Side chains at the interface between a minibinder and FliS

A lone tryptophan sits among the aliphatic side chains of the binding site on the flagellar secretion chaperone FliS. The site is mostly helical, and a 64-residue minibinder was modelled against it with four helices of its own.

Target sequence: MFSTATAYARPQQFANAYRHIGTETGVSGATPHRLVAMLFEGYMDAVAQARGGMRAGNVERKSRGIQRALRIVGEGLRENLDMKSGGRLAQDLNDLYGYLELRLTQANIRNDEAILDECQRLMQPLQDAWNAIGETVGGFSGRG

Starting binder sequence: MSRFERIIDKIIEKMFELAEEGPDAVFEVAFGKENKPEVVRRRRRLLEEMDRDPEYRAFLRAHR

Here is the predicted structure of the unmutated complex.
Amino acid sequence: MFSTATAYARPQQFANAYRHIGTETGVSGATPHRLVAMLFEGYMDAVAQARGGMRAGNVERKSRGIQRALRIVGEGLRENLDMKSGGRLAQDLNDLYGYLELRLTQANIRNDEAILDECQRLMQPLQDAWNAIGETVGGFSGRG
Amino acid sequence: MSRFERIIDKIIEKMFELAEEGPDAVFEVAFGKENKPEVVRRRRRLLEEMDRDPEYRAFLRAHR
Repeated sequence: MFSTATAYARPQQFANAYRHIGTETGVSGATPHRLVAMLFEGYMDAVAQARGGMRAGNVERKSRGIQRALRIVGEGLRENLDMKSGGRLAQDLNDLYGYLELRLTQANIRNDEAILDECQRLMQPLQDAWNAIGETVGGFSGRG
Repeated sequence: MSRFERIIDKIIEKMFELAEEGPDAVFEVAFGKENKPEVVRRRRRLLEEMDRDPEYRAFLRAHR
């Protein structure tokens, strides 16, 4: 029963975690667009895992979260960009992903939560845009 | 505002411009023309490996 001014319940954060935990079989049936959406979700969850590791002094949890985020950005997103045909958009995405890889590595080495916060903040608008576009993908294909 | 915040704004604007031409245009530019089985398989395998990580699943259940 929260008013419009409060975000303290963090239902969005819990909802994202629930989707990941409760939908392990969703990967095998996911469309290509859904797979990318799941990579963004996984990145955010991995950054949260790393932040939790930092706060708890748990180096293994921190490192696993950061390594997972690095794999998502590098193997899942950056390596599959169409640098040949993608023009400025692909180049800008590649630059962003490269910066995120650098900062994630630095966050791990320096044990610095502020860098993790930056990594989350920079990726959030991209995830939001991808999801917004995806809500129209199934019904919008083929219009003139 | 950092250089990347401005870059991100430009990325987002371009994605929505391309989306008016159809969602496939955004997909092609951002992630290649390819729903090629190799790329789809690579992404699926990566996500499945993460799903099998018991420490990661325990973290999501406990901390969110």

All structures and effects described here came from computation, and none was measured at the bench. Each candidate was made from the best design so far, called the parent, and compared with it. Substitutions were always in the binder.

The first candidate combined I7Y, I11T, E28V and L46K. In helix 1, I7 lay against target D92, and I11 against L89, D92 and L93. E28 in helix 2 grazed target D82, while L46 in helix 3 met target L39, R71 and I72. Predicted binding was far weaker. No reliable placement of the binder emerged, so the contacts could not explain why, although making two hydrophobic contact residues polar was a plausible cause.

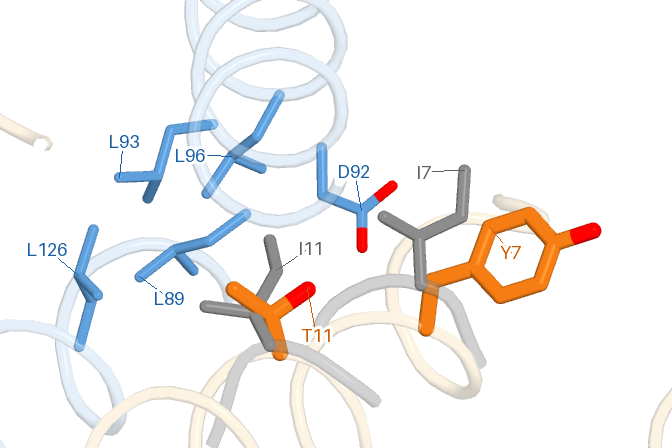
I11T and I7Y near target L89, D92 and L93, with old side chains in gray, new ones in orange and target residues in blue. Each close-up shows one of several predicted models, with close polar atoms joined by dashes; the description keeps to bonds found in a majority of the models.

F4P replaced a phenylalanine near the start of helix 1 that touched target D95, L96, Y99 and L122. The substitution was predicted to strengthen binding and was carried forward. Proline reached only Y99 and L122, so the aromatic ring may have been an awkward fit. A helix also generally tolerates proline in its first turn.

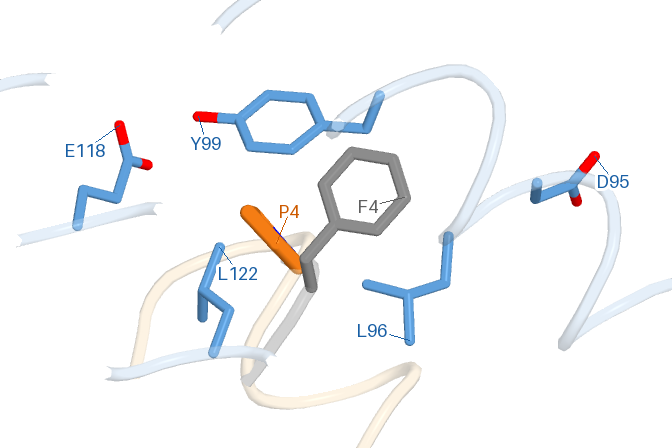
F4P beside target D95, L96, Y99 and L122.

In helix 4, Y56W enlarged a ring that rested on target D45 and R68. Predicted binding was stronger, and this candidate became the parent. Tryptophan kept both partners and added target A46 and Q49, probably because its broader ring covered more of the helix surface.

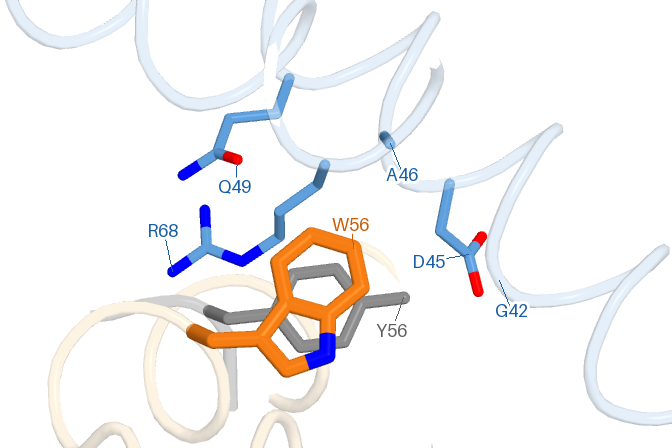
Y56W with target D45, A46, Q49 and R68.

R43S shortened a helix 3 arginine that lay on target V36 and L39 and hydrogen-bonded to the backbone of G76. Predicted binding became much stronger, and the serine was kept. It only brushed the target, but binder A30 gained a backbone hydrogen bond to target D82, and binder V26 and F27 picked up target W130 and V36, respectively. Taking a long, charged side chain off a largely nonpolar patch may have let helix 2 settle.

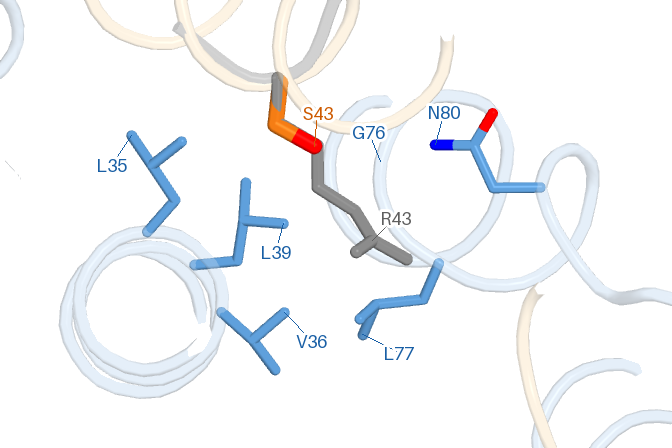
R43S among target L35, V36, L39, G76 and N80.

Next door, R44K altered an arginine that touched target V27 and L35 and hydrogen-bonded to the target backbone at V27 and A30. Predicted binding was about the same, so the parent stayed. Lysine touched V27, S28 and L35 and bonded to the backbone of S28, apparently an even trade.

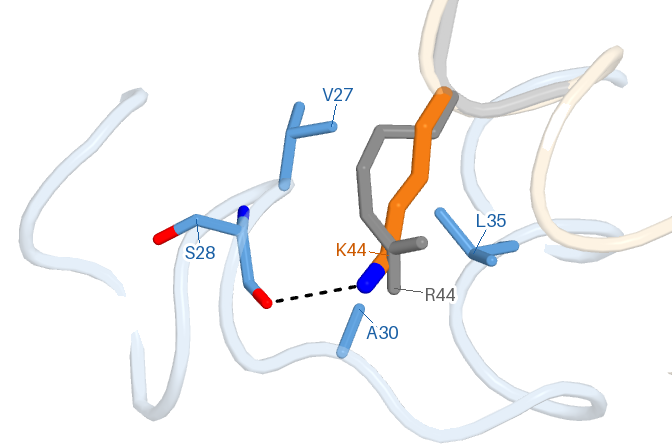
R44K near target V27, S28, A30 and L35.

K10R changed a helix 1 lysine that scarcely reached target D92. It made no appreciable difference to predicted binding and was not retained. Arginine formed a salt bridge with D92 but also approached target R88, so attraction and repulsion may have cancelled.

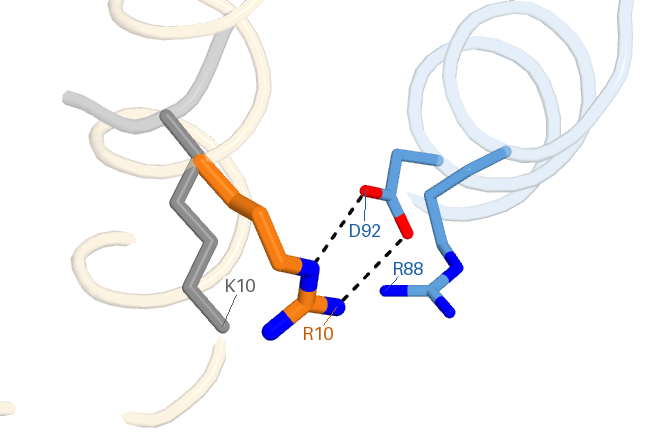
K10R with target R88 and D92.

I11M, K14F, R42H and E55Q were tried together. In the parent, I11 contacted target D92, L93 and L96, and K14 leaned on L89. Binder R42 hydrogen-bonded to target N80, and E55 formed a salt bridge with target R64. The set was predicted to weaken binding greatly. M11 touched L89 in place of L96, F14 stayed on L89, H42 moved to target E75, and Q55 made only a hydrogen bond to R64. Binder M15 also lost target A129 and W130. Both disturbed helix 1 packing and poorer polar contacts could have contributed.

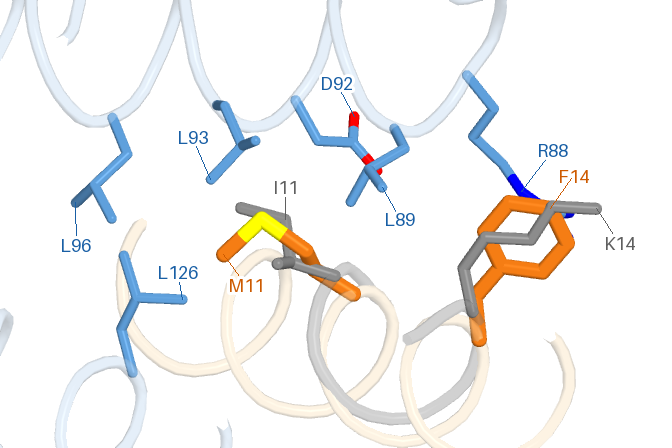
I11M and K14F beside target L89, D92, L93 and L96.

Another candidate carried P4E, K36M, E55D and W56Y. Beforehand, P4 touched target Y99 and L122, K36 in helix 3 touched target P32, E55 paired with target R64, and W56 covered target D45, A46, Q49 and R68. Predicted binding was weaker. E4 and M36 kept the same partners, but the shorter D55 lost the salt bridge and Y56 gave up A46 and Q49. The earlier comparison at position 56 suggested that the tyrosine accounted for some of the loss.

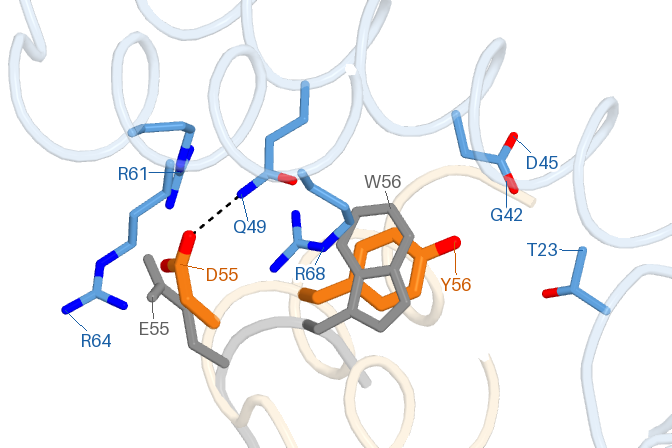
W56Y and E55D with target D45, Q49, R64 and R68.

S43Q lengthened the serine that skimmed target L35, L39, G76 and N80. Predicted binding hardly moved, and serine remained. Glutamine lay on L39 and hydrogen-bonded to the G76 backbone, much as arginine had. That pointed to arginine's charge or extra reach as the likely earlier problem.

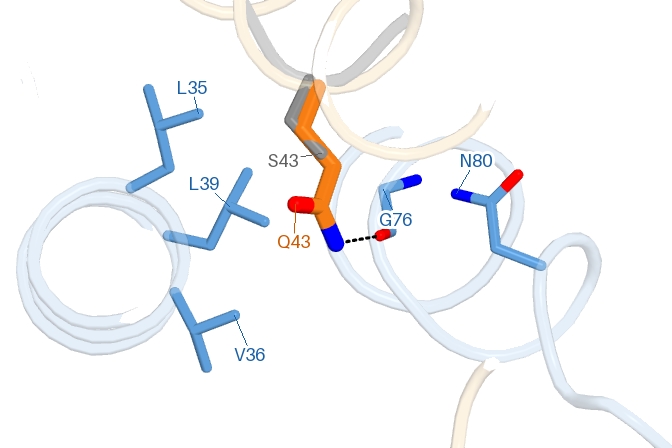
S43Q near target L35, L39, G76 and N80.

P4L exchanged the proline resting on target Y99 and L122 for leucine. With predicted binding essentially unchanged, the parent stood. Leucine added target L96 to no evident benefit, which implied that the gain from F4P owed more to removing phenylalanine than to anything peculiar to proline.

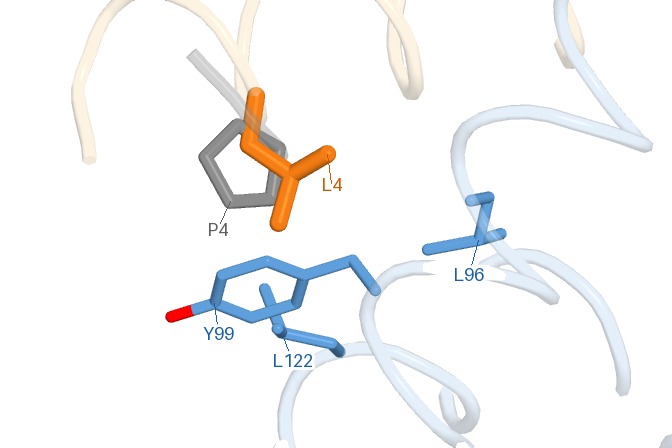
P4L beside target L96, Y99 and L122.

S43F, R44M, L60R and H63R spanned helices 3 and 4. S43 had only glancing contacts, and R44 held the target backbone while touching V27 and L35. L60 lay against target D45, and H63 had no consistent partner. Together the substitutions were predicted to strengthen binding, and all four passed into the parent. F43 spread over target L35, V36, L39, G76 and N80, while M44 kept V27 and L35 without the hydrogen bonds. R60 and R63 both formed salt bridges with D45. An uncharged ring on the nonpolar patch and positive charge around the aspartate were both plausible benefits, but neither was tested alone.

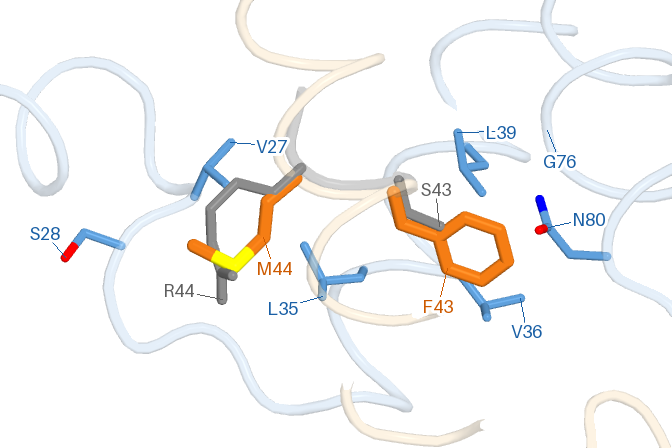
S43F and R44M among target V27, L35, V36, L39, G76 and N80.

P4M put methionine in place of the proline, which still touched target Y99 and L122. Predicted binding was comparable, and proline stayed. Like leucine, methionine also reached target L96, again suggesting that extra packing at this end of helix 1 counted for little.

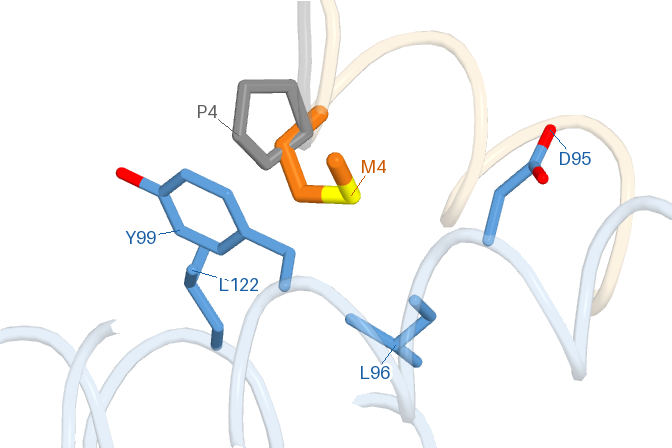
P4M with target L96, Y99 and L122.

F59N replaced a helix 4 ring lying across target D45, A48 and Q49 with a small amide. This was predicted to weaken binding. Asparagine hydrogen-bonded to target Q49 and R61, but binder W56 lost Q49 and binder E55 lost a salt bridge with target R68. The new bonds probably could not repay the loss of the ring's packing and its support for neighbouring side chains.

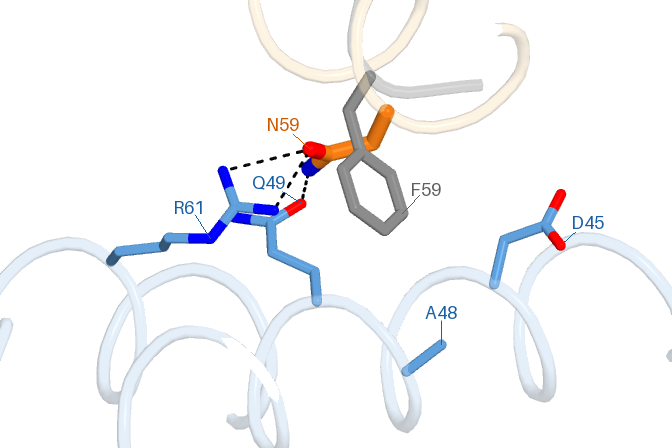
F59N near target D45, A48, Q49 and R61.

In helix 2, F31L changed a phenylalanine that contacted target L77, N80 and L81. Predicted binding stayed level, and the parent was retained. Leucine held N80 and L81 while losing L77, so a smaller hydrophobic residue seemed sufficient here.

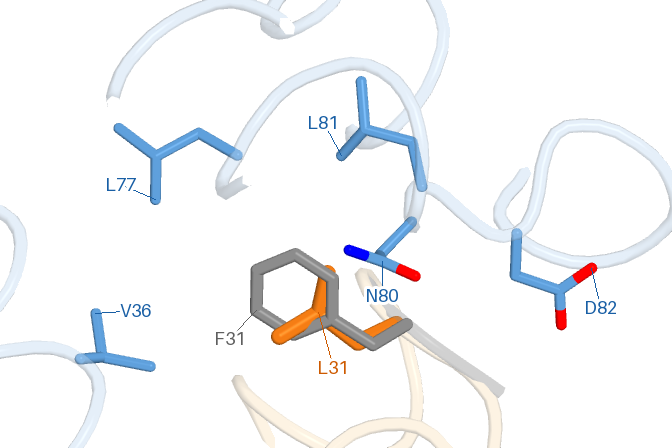
F31L beside target L77, N80 and L81.

I11N, M15L, E55W and R60N came as a group. I11 had sat on target D92, L93 and L96, and M15 on target L126, A129, W130 and I133. E55 had paired with target R64 and R68, and R60 with target D45. Predicted binding was much weaker. N11 touched target L89 and hydrogen-bonded to D92 but left L93 and L96, and L15 reached only L89. W55 lay on target E60, R61 and R64 without salt bridges, and N60 found no lasting contact. Hydrophobic packing and charge pairing were lost together, so no single substitution could be blamed.

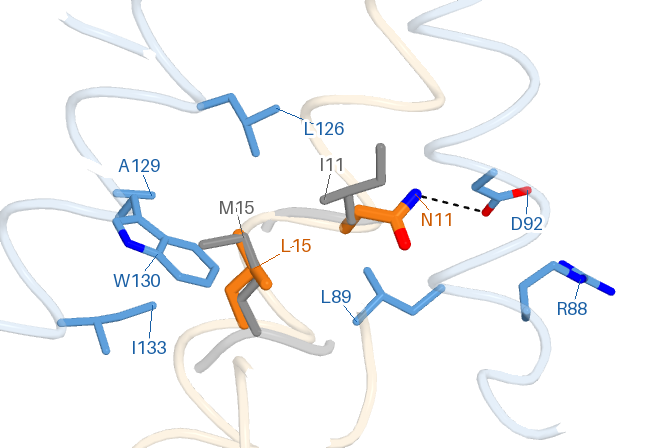
M15L and I11N with target L89, D92, L126, A129, W130 and I133.

I8V trimmed a helix 1 isoleucine that touched target L96, L122 and P125. Predicted binding was little changed, and isoleucine was kept. Valine retained L96 and P125 but lost L122, and binder E5 lost its salt bridge to target R121, suggesting that neither lost contact was essential.

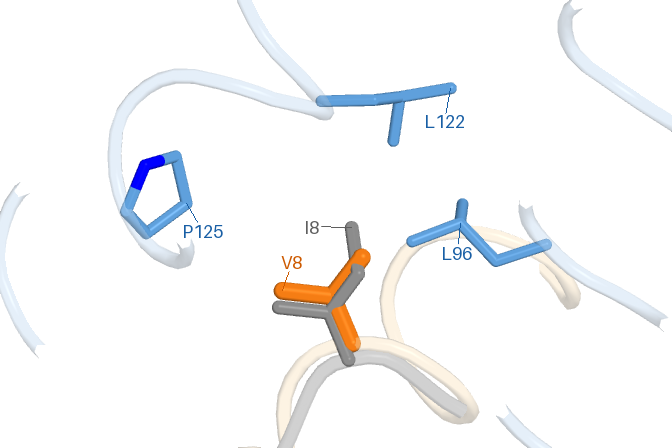
I8V near target L96, L122 and P125.

The best design overall differed from the start by F4P, R43F, R44M, Y56W, L60R and H63R. Its predicted binding was far stronger than that of the starting binder, and its interface was modelled with confidence.

Final binder sequence: MSRPERIIDKIIEKMFELAEEGPDAVFEVAFGKENKPEVVRRFMRLLEEMDRDPEWRAFRRARR

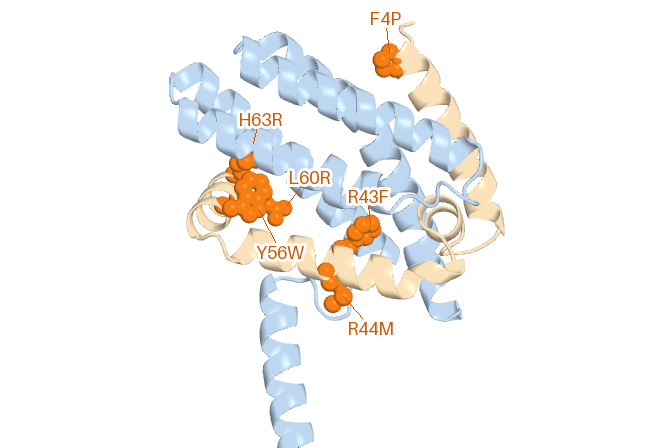
The whole final complex, with the target in pale blue, the binder in pale orange and the side chains that differ from the start as orange spheres.

Taken together, the predictions favored a binder with a hydrophobic face on helix 1, placing I11 against target L93 and L96 and M15 against the surface around target W130. Every candidate that changed I11 fared far worse, although each carried other substitutions too. Position 4 accepted proline, leucine or methionine, with phenylalanine less suitable, and positions 8 and 31 tolerated somewhat smaller hydrophobic residues. In helix 3, the predictions favored an uncharged residue at position 43, facing target V36 and L39. Serine and glutamine served equally, and phenylalanine belonged to the best combination, while position 44 appeared permissive.

In helix 4, the predictions favored broad aromatic side chains, W56 and F59, over the target helix from D45 to Q49. With less direct support, they also favored complementary charges around those rings: glutamate at 55 for target R64 and R68, and arginines at 60 and 63 for target D45. The choices to avoid were arginine at 43, a small polar residue at 59, and combinations that stripped hydrophobic packing from the middle of helix 1 or broke the salt bridges of helix 4.